Client: The target is the DUF6314 domain-containing protein from Solirubrobacterales bacterium.
Target sequence: MTVDPVTYFPGKWTFERKIRDRLAMVDGKAHGTATFTIEGGGLRWLESARLEIGEADTRASRELWIRPDPSVSSGWRVHFDDGRPFHPLELGDGEPEVTHPCRDDLYEGSIAIDGENLFRTSWTVRGPRKDQSIETTYRRISESGSPGLYLTDSRKEI
Starting binder sequence: MSEKLLKKMKKFGIKNEEEALIQYFYYSFDPQFQDESEREIMKNASPEDKKEFEEFQDEFRKYLREKRLKKKR

Structure prediction before any mutation:
Amino acid sequence: MTVDPVTYFPGKWTFERKIRDRLAMVDGKAHGTATFTIEGGGLRWLESARLEIGEADTRASRELWIRPDPSVSSGWRVHFDDGRPFHPLELGDGEPEVTHPCRDDLYEGSIAIDGENLFRTSWTVRGPRKDQSIETTYRRISESGSPGLYLTDSRKEI
Amino acid sequence: MSEKLLKKMKKFGIKNEEEALIQYFYYSFDPQFQDESEREIMKNASPEDKKEFEEFQDEFRKYLREKRLKKKR
Repeated sequence: MTVDPVTYFPGKWTFERKIRDRLAMVDGKAHGTATFTIEGGGLRWLESARLEIGEADTRASRELWIRPDPSVSSGWRVHFDDGRPFHPLELGDGEPEVTHPCRDDLYEGSIAIDGENLFRTSWTVRGPRKDQSIETTYRRISESGSPGLYLTDSRKEI
Repeated sequence: MSEKLLKKMKKFGIKNEEEALIQYFYYSFDPQFQDESEREIMKNASPEDKKEFEEFQDEFRKYLREKRLKKKR
């Protein structure tokens, strides 16, 4: 089954994220909302979250874009908000792995679609000073069900 | 937390353990945030300051590991 991103993602989703750092033996959690909006022939992917790591509790945000890319087999690529490519968007059967090299680190991830209202992402980060896993579950919500996490400027204060 | 680690945190403008934990954890897994935050910390840094920052991160990671192991006891 092939998922069309501009049909599947638009709207609001709640998410829960589990973060594990195996070198520091620290676990973290996040929860929040993701909003996908059709814009400019692609999707704007905005996440707003509360992050809890040990005793630290802060707010964070992330903006990604899903853009058409005919050089990618799926036809779509995820980008950072500054325009740099992040990874191909691969949603096919078997949860195809994608990668993103960042300096001396390698990010490996996959996206698993589980019905019309649930998808999951899984990432690992490995490098000389990193050994982390990041697991996120996204669940679709109604447009009236916003969790109220749309606060300004919290991300940069982290 | 040791006085040595606190002195290293101060050198890099990191005010407390909460800020250090957020910087360490976020810098480690969000590649865009990592790049932006590291550039800000190293804006006026020498190559020697970069090495010292890496040593600080190694020491902070060890501190976190030791703190976690104490809580298991």
Whatever we call a binding effect here is, like every structure we discuss, computed and not measured. Round 1 is R68N, in the binder's helix 4. Would you expect it to help the binder engage the target?

Consultant: No, engagement is predicted to be unaffected, so the starting design stays the incumbent. Arg68's side chain hydrogen-bonds to the backbone of the target's Met25 and packs against that residue. Asn68 keeps both contacts and adds a hydrogen bond to the backbone of Ala24. The shorter polar side chain probably does much the same job.

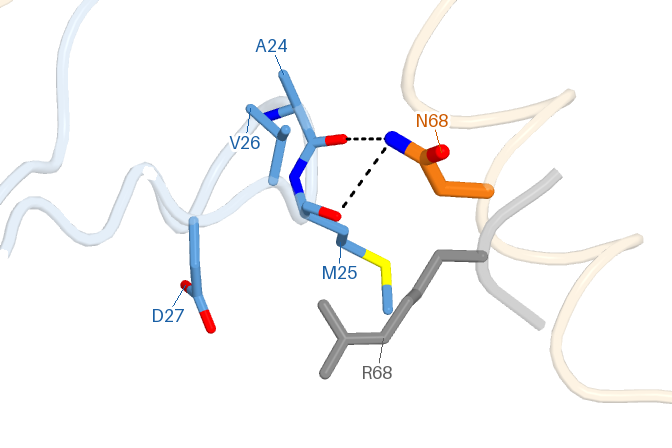
Close-up of R68N, with the old side chain gray, the new one orange and the target's residues, including Ala24 and Met25, blue. Only one of the repeated predictions is pictured each time, with dashes for its possible hydrogen bonds; the discussion ignores those that don't recur across predictions.

Client: Round 2 is I22V, in helix 2. Quick q: does it make the binder bind the target better?

Consultant: No, predicted binding stays about the same, and the mutation isn't kept. The binder's Ile22 packs on the target's Thr58; Val22 still does, and reaches Leu51 too. One small hydrophobic side chain replaces another, which probably explains the lack of change.

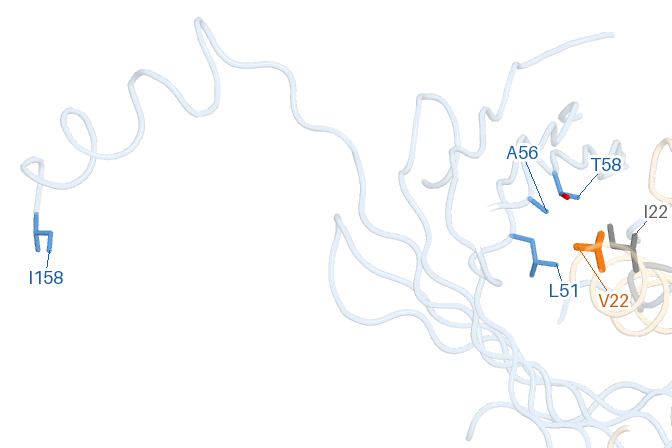
Close-up of I22V beside the target's Leu51, Ala56 and Thr58.

Client: Round 3 is Q32F, in the loop after helix 2. Does it leave the binding affinity of the binder intact?

Consultant: No, affinity is predicted to increase, and Q32F becomes the incumbent. Gln32 packs on the target's Phe80 and hydrogen-bonds to Asp81. Phe32 instead packs on Tyr107, Trp123, Val125 and Ile134, and the whole binder shifts in the model. Gln34 loses its hydrogen bonds to Tyr107 and Lys130 along the way. The likely reason for the gain is that an aromatic side chain suits this largely hydrophobic patch better than a polar one.

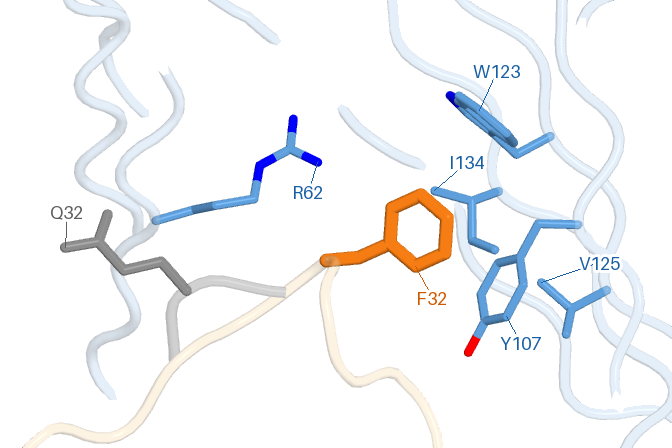
Close-up of Q32F, with the old binder laid onto the new pose, near the target's Tyr107, Trp123, Val125 and Ile134.

Client: Round 4 is F33W + Q34W, in the same loop. What happens to binding in this variant?

Consultant: It likely stays put, and the incumbent stands. That is surprising, because contacts are lost. Phe33 packs on the target's Arg17, Ile19, Ala30, Leu51 and Ala60, while Trp33 keeps only Arg17. Gln34 pairs backbone to backbone with Ser61, packs on Arg62 and hydrogen-bonds through its side chain to Glu63's backbone; Trp34 merely grazes the surface. The contacts don't explain why the prediction holds up, and the two mutations weren't separated.

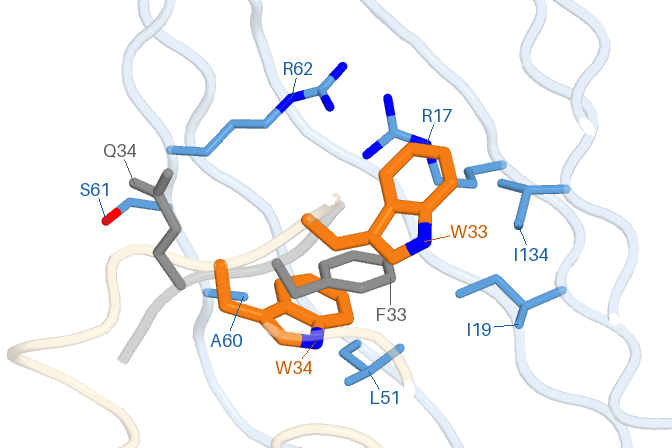
Close-up of F33W + Q34W near the target's Arg17, Ile19, Leu51, Ala60 and Ser61.

Client: Round 5 is E18S + L64D, in helices 2 and 4. Would you expect it to help this binder engage the target?

Consultant: No, it should hinder engagement severely, according to the prediction, so it is dropped. Glu18 packs on the target's Ala56, and Ser18 hardly reaches it. Leu64 packs on Ala24 and Val26, whereas Asp64 has no lasting contact. A charged side chain is probably a poor replacement for a hydrophobic one there, but this round can't divide the blame.

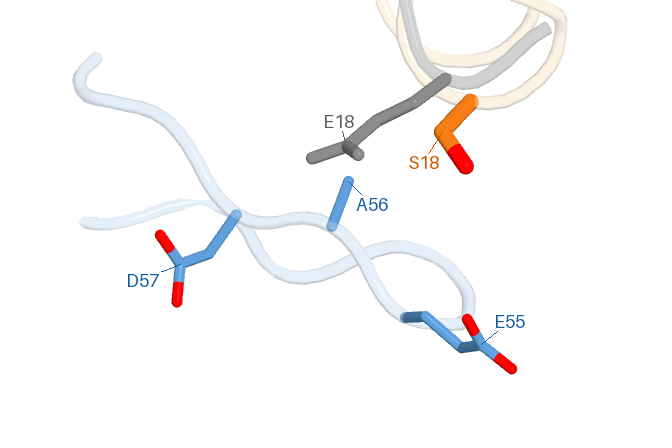
Close-up of E18S near the target's Glu55, Ala56 and Asp57.

Client: Round 6 is Y24S + D58E, again in helices 2 and 4. Quick q: does it make the binder bind the target better?

Consultant: No, it is predicted to bind far worse, and the incumbent remains. Tyr24 hydrogen-bonds to the target's Asp21 and packs on Asp21 and Ala24; Ser24 loses all of that. Glu58 keeps Asp58's salt bridge and packing with Arg129. The binder also shifts. Ser24 is probably too small to replace the tyrosine, though the pair was only tested together.

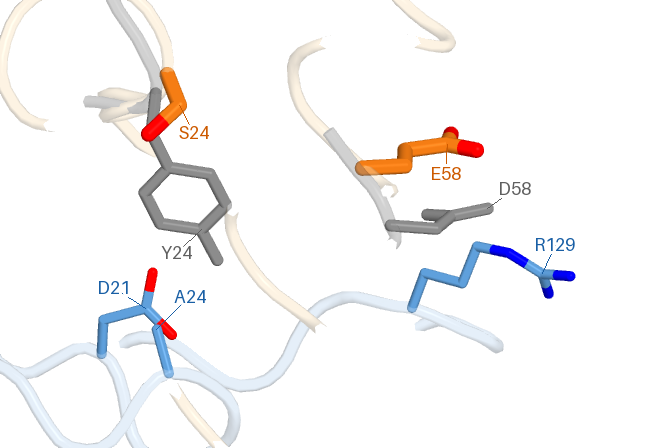
Close-up of Y24S + D58E near the target's Asp21, Ala24 and Arg129.

Client: Round 7 is S28M, in helix 2. Does it leave the binding affinity of the binder intact?

Consultant: Yes, affinity is predicted to be about the same, so S28M isn't carried forward. The backbone at position 28 keeps its hydrogen bonds to the target's Lys130 and Gln132. Ser28's side chain also hydrogen-bonds to Gln132; Met28 gives that up and packs on Lys130. One contact has probably been traded for another.

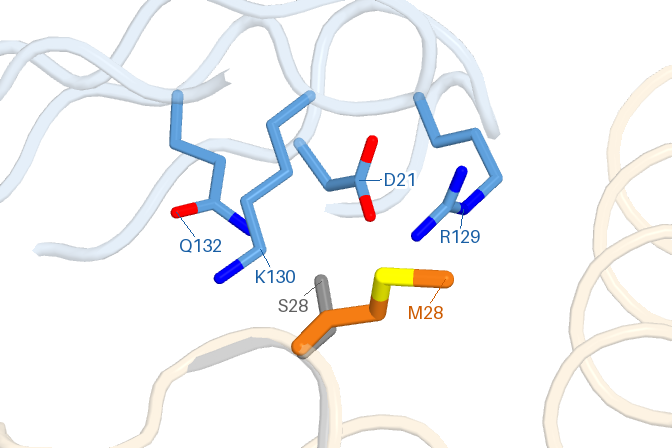
Close-up of S28M near the target's Arg129, Lys130 and Gln132.

Client: Round 8 is S28M + R61Q + K72R, adding two mutations in helix 4. What happens to binding in this variant?

Consultant: It likely goes up, and all three mutations enter the incumbent. Met28 behaves as it does alone. Arg61 packs on the target's Leu23, Ala24 and Arg129; Gln61 keeps the first two and hydrogen-bonds to Arg129's backbone. Position 72 only skims Met25 before and after. Relieving the crowding of positive charge near Arg129 may help, but R61Q was never tested alone, so the credit stays shared.

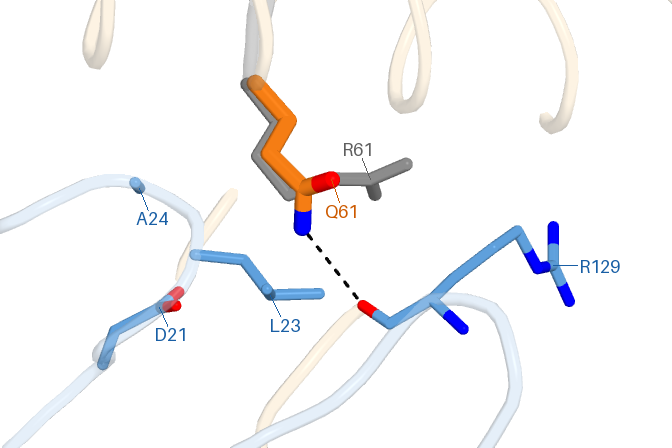
Close-up of R61Q near the target's Leu23, Ala24 and Arg129.

Client: Round 9 is Y24H + F29Y, both in helix 2. Would you expect it to help this binder engage the target?

Consultant: No, the prediction is that it should hinder engagement badly, and it is discarded. His24 loses Tyr24's hydrogen bond to the target's Asp21 and its packing on Asp21 and Ala24. Tyr29 still packs on Ile19, Gln132 and Ile134, and swaps Phe29's packing on Asp21 for a hydrogen bond. The lost tyrosine contacts are the likelier problem, but the round doesn't isolate them.

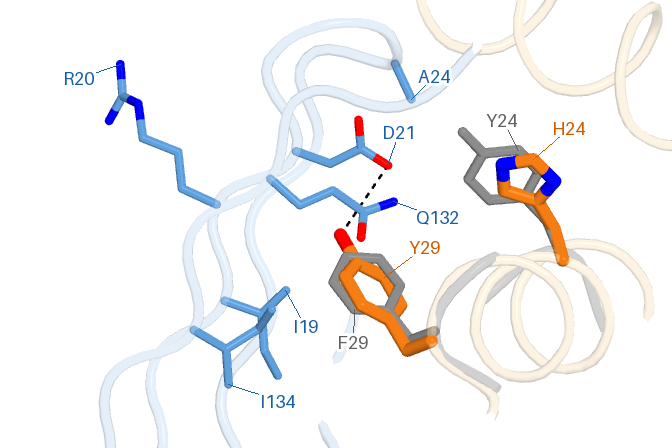
Close-up of Y24H + F29Y near the target's Ile19, Asp21, Ala24, Gln132 and Ile134.

Client: Round 10 is L64F, in helix 4. Quick q: does it make the binder bind the target better?

Consultant: No, it is predicted to bind worse, so Leu64 stays. Leu64 packs on the target's Ala24 and Val26, and Phe64 keeps only Val26. The bulkier ring probably fits this spot less well, even though it is hydrophobic.

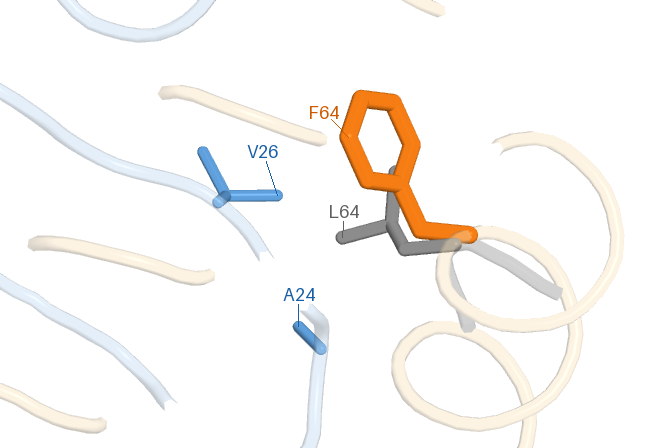
Close-up of L64F near the target's Ala24 and Val26.

Client: Round 11 is F25D + F33D, in helix 2 and the loop after it. Does it leave the binding affinity of the binder intact?

Consultant: No, affinity is predicted to drop sharply, and the incumbent stands. Phe25 packs on the target's Ile19 and Ile53, and Phe33 on Arg17, Ile19, Ala30, Leu51 and Ala60. The model can't place either aspartate reliably. Negative charge probably doesn't belong among so many hydrophobic neighbours, though neither position was tested separately here.

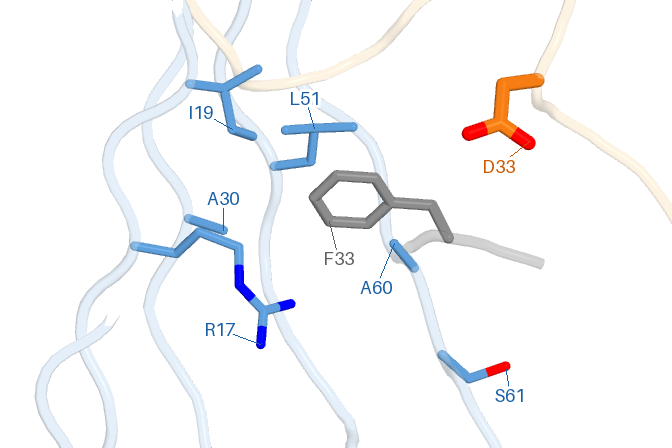
Close-up of F33D, laid onto the earlier design's pose, near the target's Arg17, Ile19, Ala30, Leu51 and Ala60.

Client: Round 12 is F33Y, in the loop. What happens to binding in this variant?

Consultant: It likely goes down, so Phe33 stays. Tyr33 still packs on the target's Ile19, Leu51 and Ala60 but loses Arg17 and Ala30. Elsewhere, Glu54's salt bridge with Arg129 disappears. The added hydroxyl is probably unwelcome in a mostly hydrophobic setting.

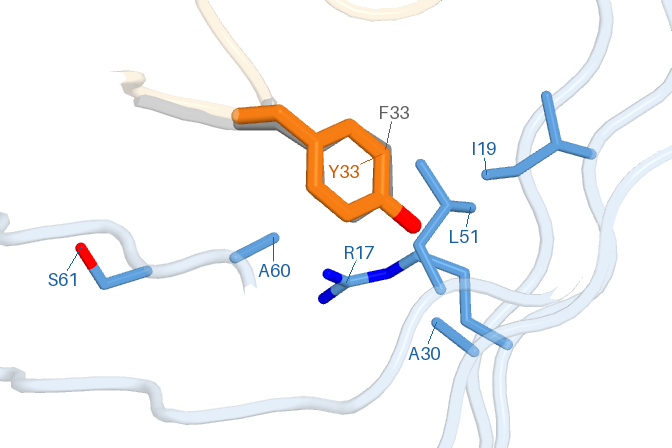
Close-up of F33Y near the target's Arg17, Ile19, Ala30, Leu51 and Ala60.

Client: Round 13 is R65H, in helix 4. Would you expect it to help this binder engage the target?

Consultant: No, engagement is predicted to be unaffected, and the incumbent keeps Arg65. Both side chains hydrogen-bond to the backbone of the target's Leu23 and pack on Ala24 and Met25. With the contacts unchanged, the level result is unsurprising.

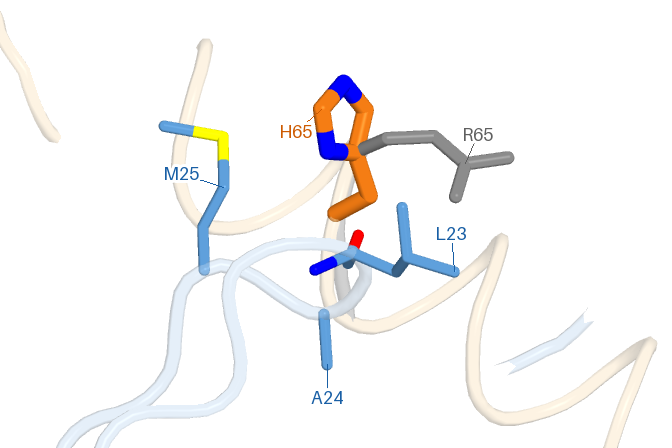
Close-up of R65H near the target's Leu23, Ala24 and Met25.

Client: Round 14 is M28S + F32Q + Q61R, which returns three positions to their starting residues. Quick q: does it make the binder bind the target better?

Consultant: No, it is predicted to bind far worse, and it is rejected. Gln32 goes back to the target's Phe80 and Asp81, giving up Phe32's packing on Tyr107, Trp123, Val125 and Ile134, and the binder shifts again. Arg61 brings positive charge back beside Arg129. Losing the aromatic contact probably matters, in line with round 3, but three mutations share this result.

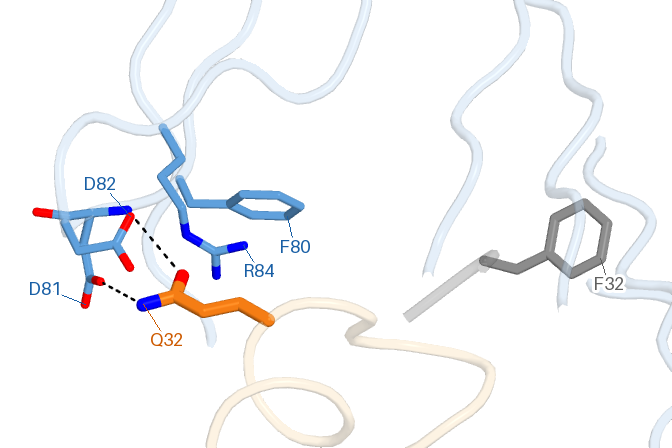
Close-up of F32Q, with the old binder laid onto the new pose, near the target's Phe80 and Asp81.

Client: Round 15 is F25I, in helix 2. Does it leave the binding affinity of the binder intact?

Consultant: No, affinity is predicted to increase, and F25I joins the incumbent. Ile25 packs on the target's Ile19 and Ile53, just as Phe25 does. Phe32's backbone also gains a hydrogen bond to Arg17. Position 25 evidently tolerates a smaller hydrophobic side chain, but its own contacts don't show why it should be better.

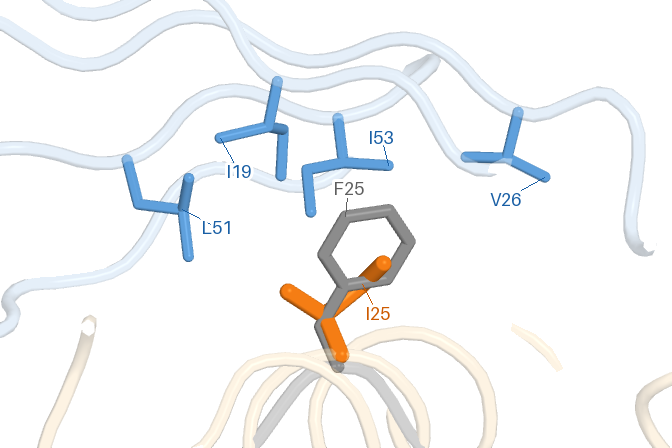
Close-up of F25I near the target's Ile19, Val26, Leu51 and Ile53.

Client: Round 16 is I41F + R68N, in helices 3 and 4. What happens to binding in this variant?

Consultant: It likely goes up, and both mutations are kept. Neither Ile41 nor Phe41 holds a lasting contact with the target. Asn68 hydrogen-bonds to the backbone of Ala24 and Met25, where Arg68 reaches only Met25's and also packs on it. R68N alone made no clear difference in round 1, on a different incumbent. The contacts don't settle where the gain comes from.

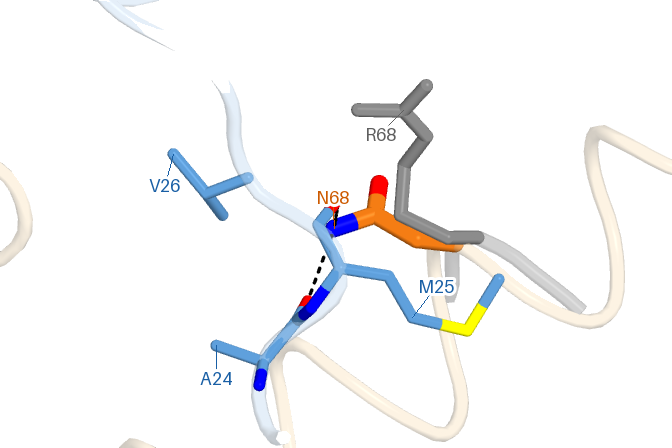
Close-up of R68N near the target's Ala24, Met25 and Val26.

Client: Which design ends up best?

Consultant: The round 16 design, predicted to be far better than the start. It carries F25I, S28M, Q32F, I41F, R61Q, R68N and K72R.
Final binder sequence: MSEKLLKKMKKFGIKNEEEALIQYIYYMFDPFFQDESEREFMKNASPEDKKEFEEFQDEFQKYLREKNLKKRR

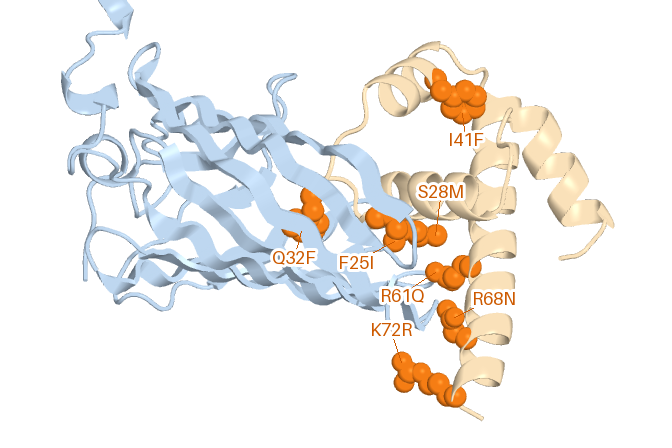
The whole final complex, with the target pale blue, the binder pale orange and the side chains that differ from the start shown as orange spheres.

Client: So what does this target want from a binder?

Consultant: The predictions favor a hydrophobic centre with polar contacts around it. At position 32, they favor phenylalanine against the target's Tyr107, Trp123, Val125 and Ile134. Position 33 also suits phenylalanine: tyrosine looks worse, and tryptophan held level only alongside Q34W. Position 25 wants a hydrophobic side chain, with isoleucine ahead of phenylalanine. Position 64 favors leucine over the bulkier phenylalanine.

Around that centre, keep Tyr24 for its contacts with Asp21 and Ala24; both variants without it fell far behind, though each carried a second mutation. An acidic residue at 58 can pair with Arg129. Near the target's Leu23 to Met25, side chains that hydrogen-bond to the backbone serve well, and positions 65 and 68 tolerate substitution.

Avoid aspartate at 25, 33 and 64, bearing in mind that it was only tried in pairs. Extra positive charge beside Arg129 is a more tentative warning. Whether any of these designs truly binds remains unknown.